# Editing a nanobody against a Bosea beta/gamma crystallin

This site on a beta/gamma crystallin from Bosea poses a mixed chemical problem. Positively charged arginines lie among aromatic rings and exposed loop backbone, so a binder has to accommodate charge, nonpolar surface and hydrogen-bonding groups together.

Target sequence: MIKAIYALMLLLAGAQLAQAQFVQPRLNVNAGKATPIRSFFNCQTDAIQAVSGTASHGSISTRQVTQYRCGNRTQRAVVADYTRHPGYRGPDEAFIYWGGNAQIRVHLNVQ

Starting nanobody: QVQLVESGGGLVQPGGRLRLSCAASGFTFSSSAMQWYRQSPGTERELVAAIRSRRGKTDYGDSVKGRFTISRDNAKTTVYLEMNSLKPEDTATYYCSAEVSPFDYWGRGTQVTVSS

Numbering runs sequentially along each chain and follows no antibody scheme. Every structure, and every gain, loss or lack of change described here, is computed rather than measured.

At the start, the binder's CDR1 and CDR2 mainly face the target's Q44 and its Y68–R73 loop, while CDR3 reaches the target's F40, F41, R69, W98 and I104. All edits are to the binder. Each mutant is built from and compared with the working design, the best so far.

## R52→Q, R54→S, S101→N and P102→A

Together, R52→Q, R54→S, S101→N and P102→A are predicted to be harmful. Beforehand, binder R52 and S101 hydrogen-bond to the backbone of target G71 and F41, respectively, and P102 rests against target F40 and W98. The mutant cannot be placed reliably, so its contacts are unknown and no single edit can be blamed.

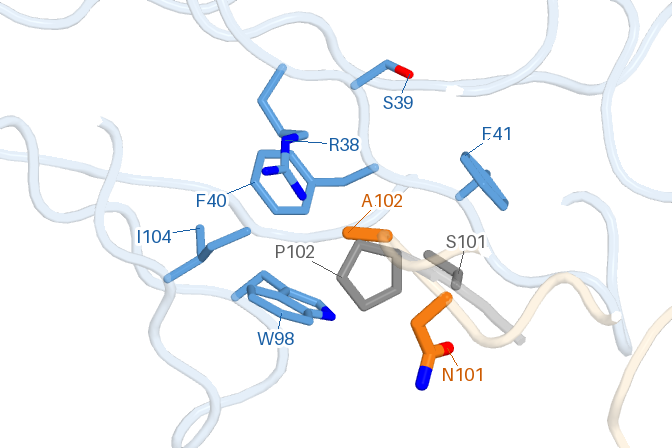
P102→A and S101→N near target F40, F41 and W98, with old side chains gray, new ones orange and target residues blue. Dashes in these pictures mark polar contacts in a single prediction; some don't hold up in repeat predictions, and the text doesn't count them.

## D59→E

With D59→E in CDR2, the modelled interface deteriorates. The aspartate hydrogen-bonds to target Y68 and forms a salt bridge with target R73, whereas the mutant has no dependable placement. Glutamate keeps the charge but adds a methylene, which suggests that reach matters here.

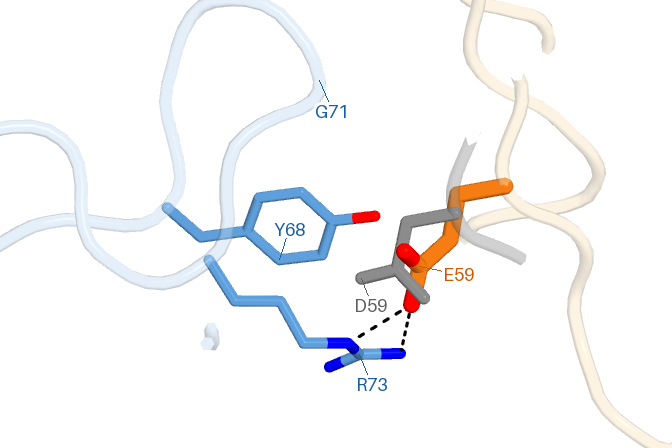
D59→E beside target Y68, G71 and R73.

## D59→Q and D104→P

Combining D59→Q and D104→P is predicted to be severely damaging. The edits remove the acids that pair with target R73 and R69, respectively, and proline also constrains the CDR3 backbone. Either change could contribute, and the model settles on no trustworthy arrangement.

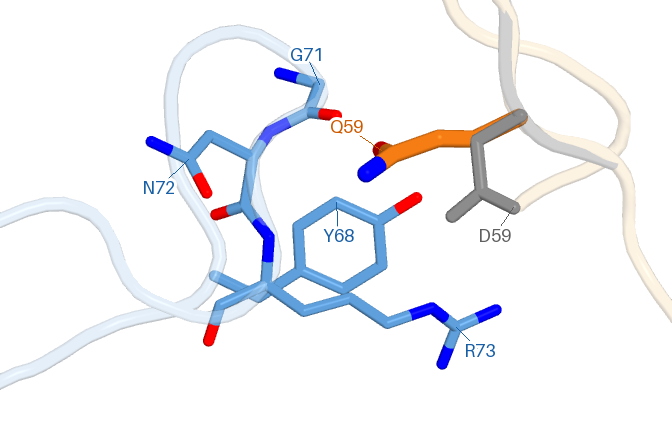
D59→Q, overlaid on the earlier pose, near target Y68 and R73.

## A50→G

A50→G comes out far behind in the prediction. This CDR2 alanine only grazes target Y68 and G71, so its contacts do not explain such a loss. The mutant's position is uncertain, but glycine may loosen the binder's local structure.

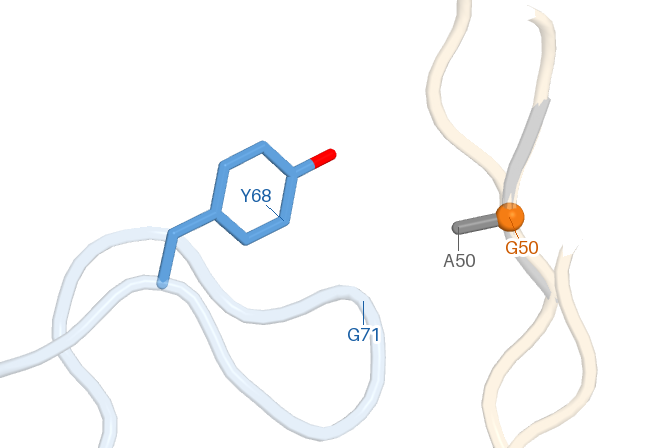
A50→G, overlaid on the earlier pose, near target Y68 and G71.

## A33→M

A33→M is predicted to weaken binding. The CDR1 alanine sits against target C70, and the much longer methionine may not fit there. This remains an inference, as no reliable complex emerges.

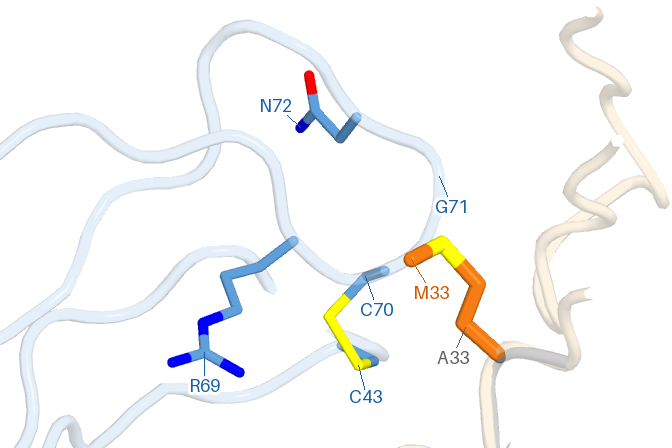
A33→M, overlaid on the earlier pose, near target C43, C70 and G71.

## F103→N

F103→N is predicted to be harmless. The CDR3 phenylalanine lies against target I104, while the asparagine, with the binder repositioned, only brushes target M9, R38 and I104. The ring appears dispensable, but without a gain the starting sequence remains the working design.

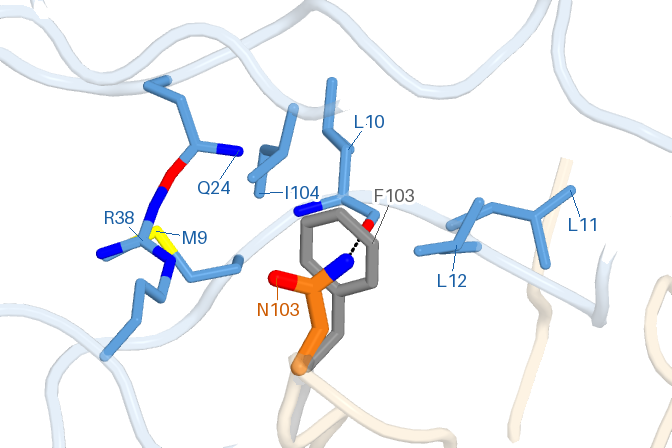
F103→N near target M9, R38 and I104, with the old binder overlaid on the new pose.

## Q35→L and E99→D

The modelled interface improves with Q35→L and E99→D. In CDR3, D99 keeps the glutamate's salt bridge to target R69, its hydrogen bond to the C70 backbone and its contact with F41, but packs less against R69. Binder position 35 stays marginal, now skimming target Y68 and G71. The binder moves, and its D104 loses a salt bridge to R69.

The shorter acid may seat the loop better, though the two edits are not separated. Both enter the working design.

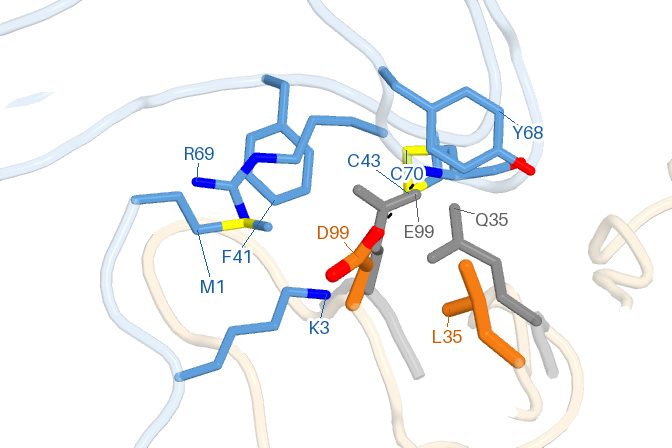
E99→D and Q35→L near target F41, Y68, R69 and C70.

## R52→K, D59→S, D99→T and D104→G

The set R52→K, D59→S, D99→T and D104→G is predicted to weaken binding greatly. It removes three acids, including the salt-bridge partners of target R73 and R69, and alters the residue bonded to the target's G71 backbone. Lost charge pairing is a plausible cause, although the new contacts cannot be read with confidence.

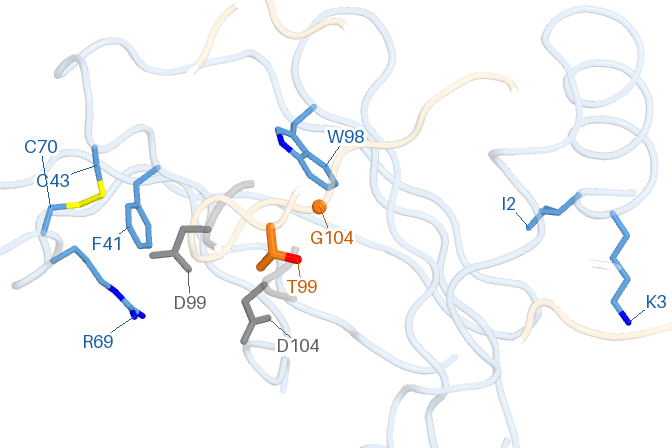
D99→T and D104→G near target F41, R69 and C70.

## A33→V, R52→Y, D59→S and D104→G

A33→V, R52→Y, D59→S and D104→G are jointly predicted to be very harmful, and the binder's placement is unresolved. Valine adds bulk beside target C70, tyrosine brings a rigid ring to target G71 and N72, and serine cannot form a salt bridge with target R73. Any of these could matter.

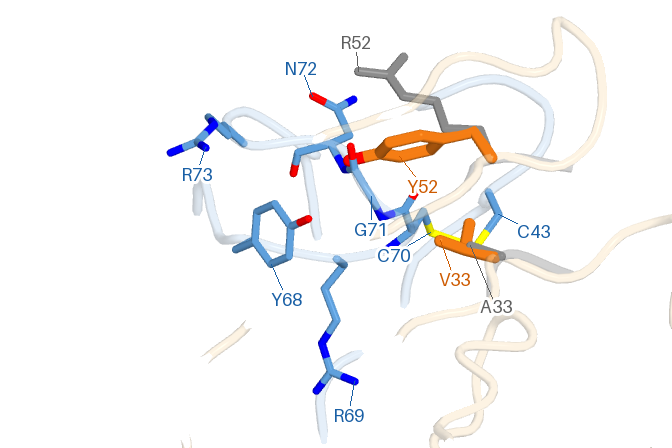
R52→Y and A33→V, overlaid on the earlier pose, near target C70, G71 and N72.

## S101→I and F103→S

The modelled interface deteriorates sharply with S101→I and F103→S, leaving no credible binding geometry. Isoleucine lacks the hydroxyl with which serine can bond to the target's F41 backbone. Since binder F103 has already tolerated a polar replacement, position 101 is the likelier cause, though it is not isolated.

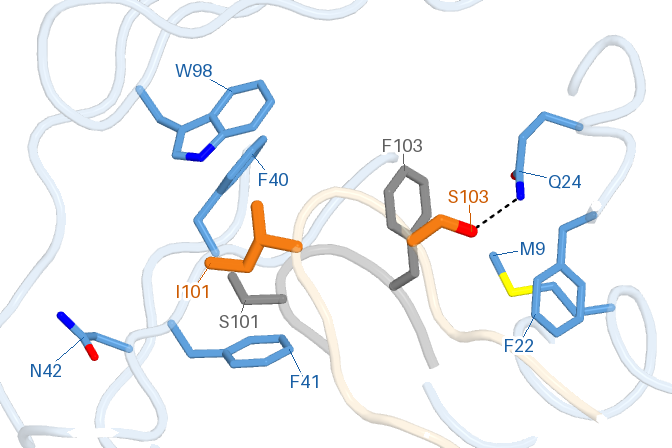
F103→S and S101→I near target F22, F40, F41 and W98.

## S101→N

Alone, S101→N is predicted to be advantageous. Asparagine retains serine's packing against target F41 and the hydrogen bond to its backbone. As the binder resettles, its P102 and F103 reach target R38, and D104 regains the salt bridge to target R69. The longer polar side chain may hold the same anchor while positioning CDR3 better.

N101 joins the working design. Its presence in the first mutant shows that a losing combination can contain a useful edit.

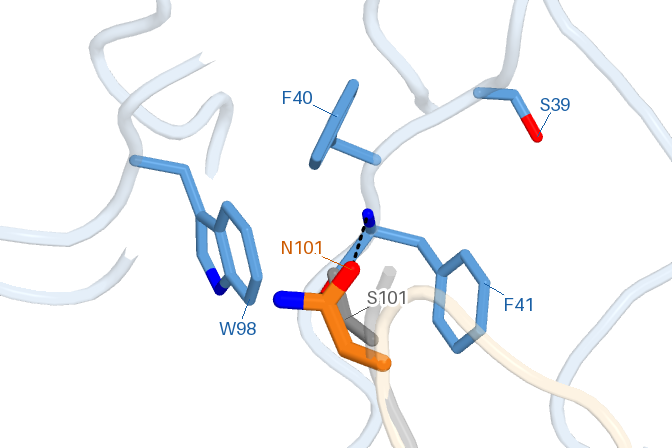
S101→N beside target S39, F40, F41 and W98.

## R52→I and D99→Y

R52→I with D99→Y is predicted to be highly damaging. Isoleucine has no side-chain donor for the target's G71 backbone, and tyrosine puts a large neutral ring where an acid pairs with target R69. The complex is too uncertain to show which matters more.

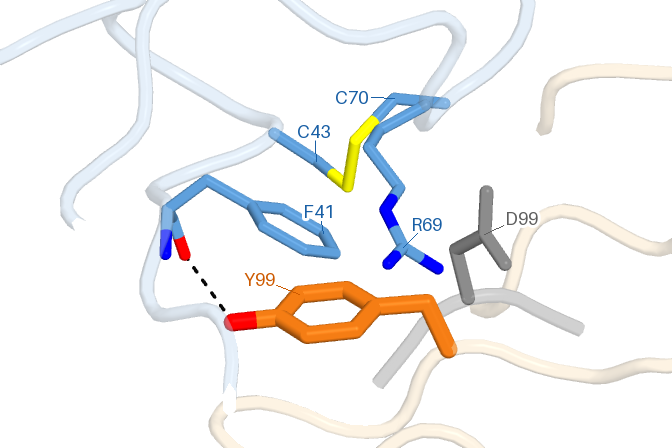
D99→Y near target F41, R69 and C70.

## R52→Q and D99→E

R52→Q and D99→E are predicted to be tolerated, and the working design is unchanged. Binder Q52 keeps the hydrogen bond to the target's G71 backbone but loses contact with N72. E99 still bonds to the target's C70 backbone and touches R69, without the salt bridge. In the adjusted pose, binder S53 gains a hydrogen bond to the target's C43 backbone, perhaps offsetting these losses. Position 52 may need a donor more than a charge.

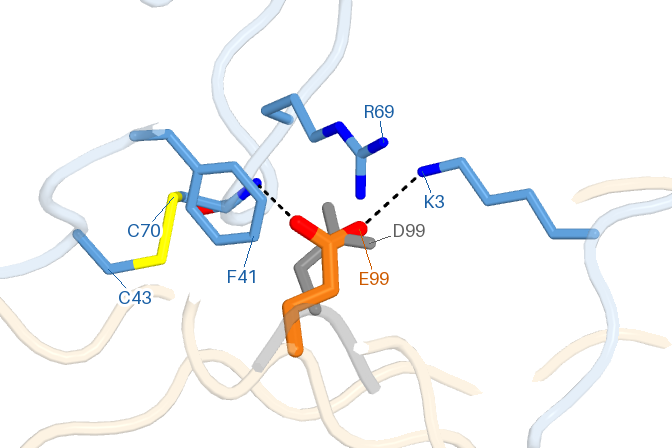
D99→E near target F41, C43, R69 and C70.

## R54→F and Y105→F

R54→F and Y105→F come out level in the prediction and are not retained. Either residue at binder position 54 only skims target Q44, and position 105 makes no lasting contact. A change in pose brings binder F103 against target F22, without overall benefit.

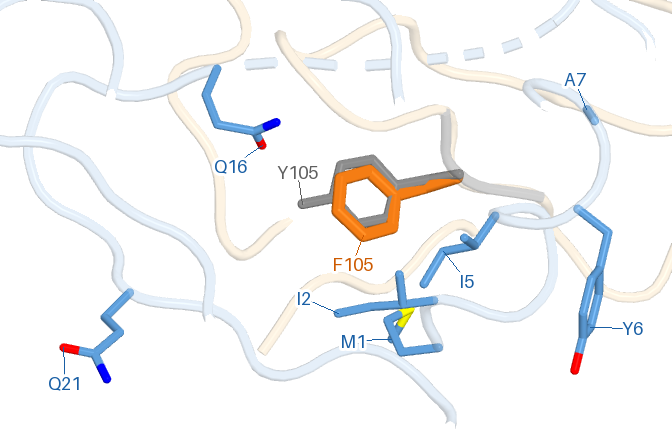
Y105→F near target I5, Y6 and A7.

## S31→N and Y105→G

The pair S31→N and Y105→G comes out behind in the prediction. Binder N31 meets target Q44 as serine does, and position 105 still has no stable partner, but binder F103 loses contact with target R38. Glycine may loosen CDR3, although an effect of N31 cannot be excluded.

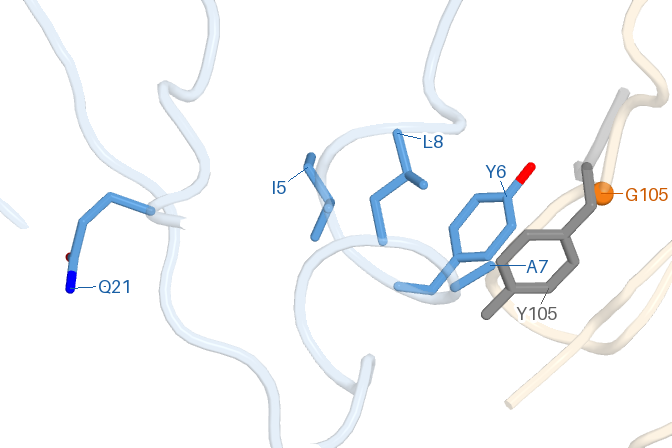
Y105→G near target I5, Y6, A7 and L8.

## S53→A, R54→N, F103→N and D104→I

The combination of S53→A, R54→N, F103→N and D104→I is predicted to strengthen binding. With the binder reoriented, N54 turns a glancing contact into a hydrogen bond to the target's Q44 backbone, while A53 remains peripheral. N103 trades packing against target R38 and I104 for a hydrogen bond to R38. The binder's new I104 lies against target R69 in place of a salt bridge, with binder D99 still pairing that charge.

The new hydrogen bonds may explain the gain, but no edit earns individual credit, and F103→N alone is neutral in the starting design. All four are kept.

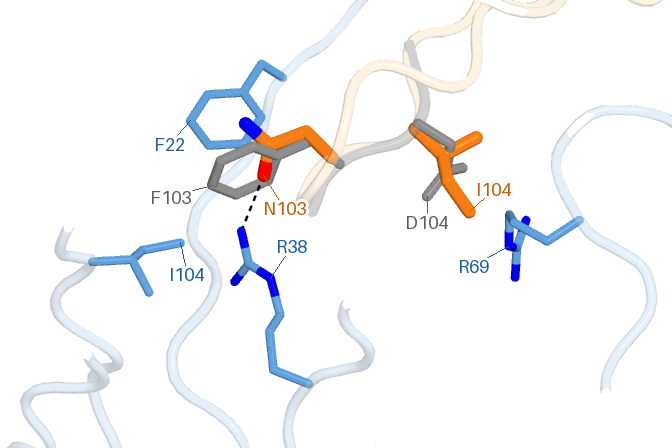
F103→N and D104→I near target F22, R38, R69 and I104, with the old binder overlaid on the new pose.

## The resulting design

This last mutant is the best overall, carrying Q35→L, S53→A, R54→N, E99→D, S101→N, F103→N and D104→I. It comes out far ahead of the start in the prediction, with moderate confidence in the modelled interface.

Final nanobody: QVQLVESGGGLVQPGGRLRLSCAASGFTFSSSAMLWYRQSPGTERELVAAIRANRGKTDYGDSVKGRFTISRDNAKTTVYLEMNSLKPEDTATYYCSADVNPNIYWGRGTQVTVSS

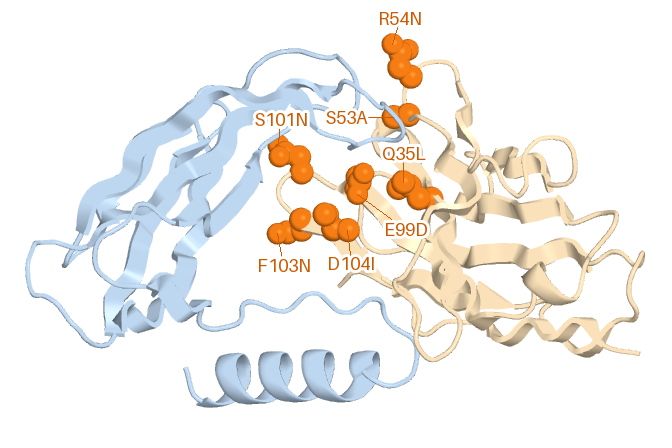
The final complex, with the target pale blue, the binder pale orange and side chains that differ from the start as orange spheres.

## What the target asks of a binder

The predictions favor short acids at binder positions 59 and 99, facing target R73 and R69. Glutamate is harmful at 59 but tolerated at 99 alongside Q52. They also favor hydrogen bonds to the target's backbone, from arginine or glutamine at binder position 52 to G71, and from asparagine at 101 to F41.

Binder P102 covers target F40 and W98, and framework L47 meets target Y68, though neither is tested alone. Binder N54, N103 and I104 are supported as a group, and position 104 need not be acidic when D99 pairs with target R69.

The clearest edits to avoid are lengthening D59, enlarging A33 to methionine and reducing A50 to glycine. Removing the acid at 59 or 99, or placing a hydrophobic residue at 52 or 101, also accompanies large predicted losses, although only in combination with other edits.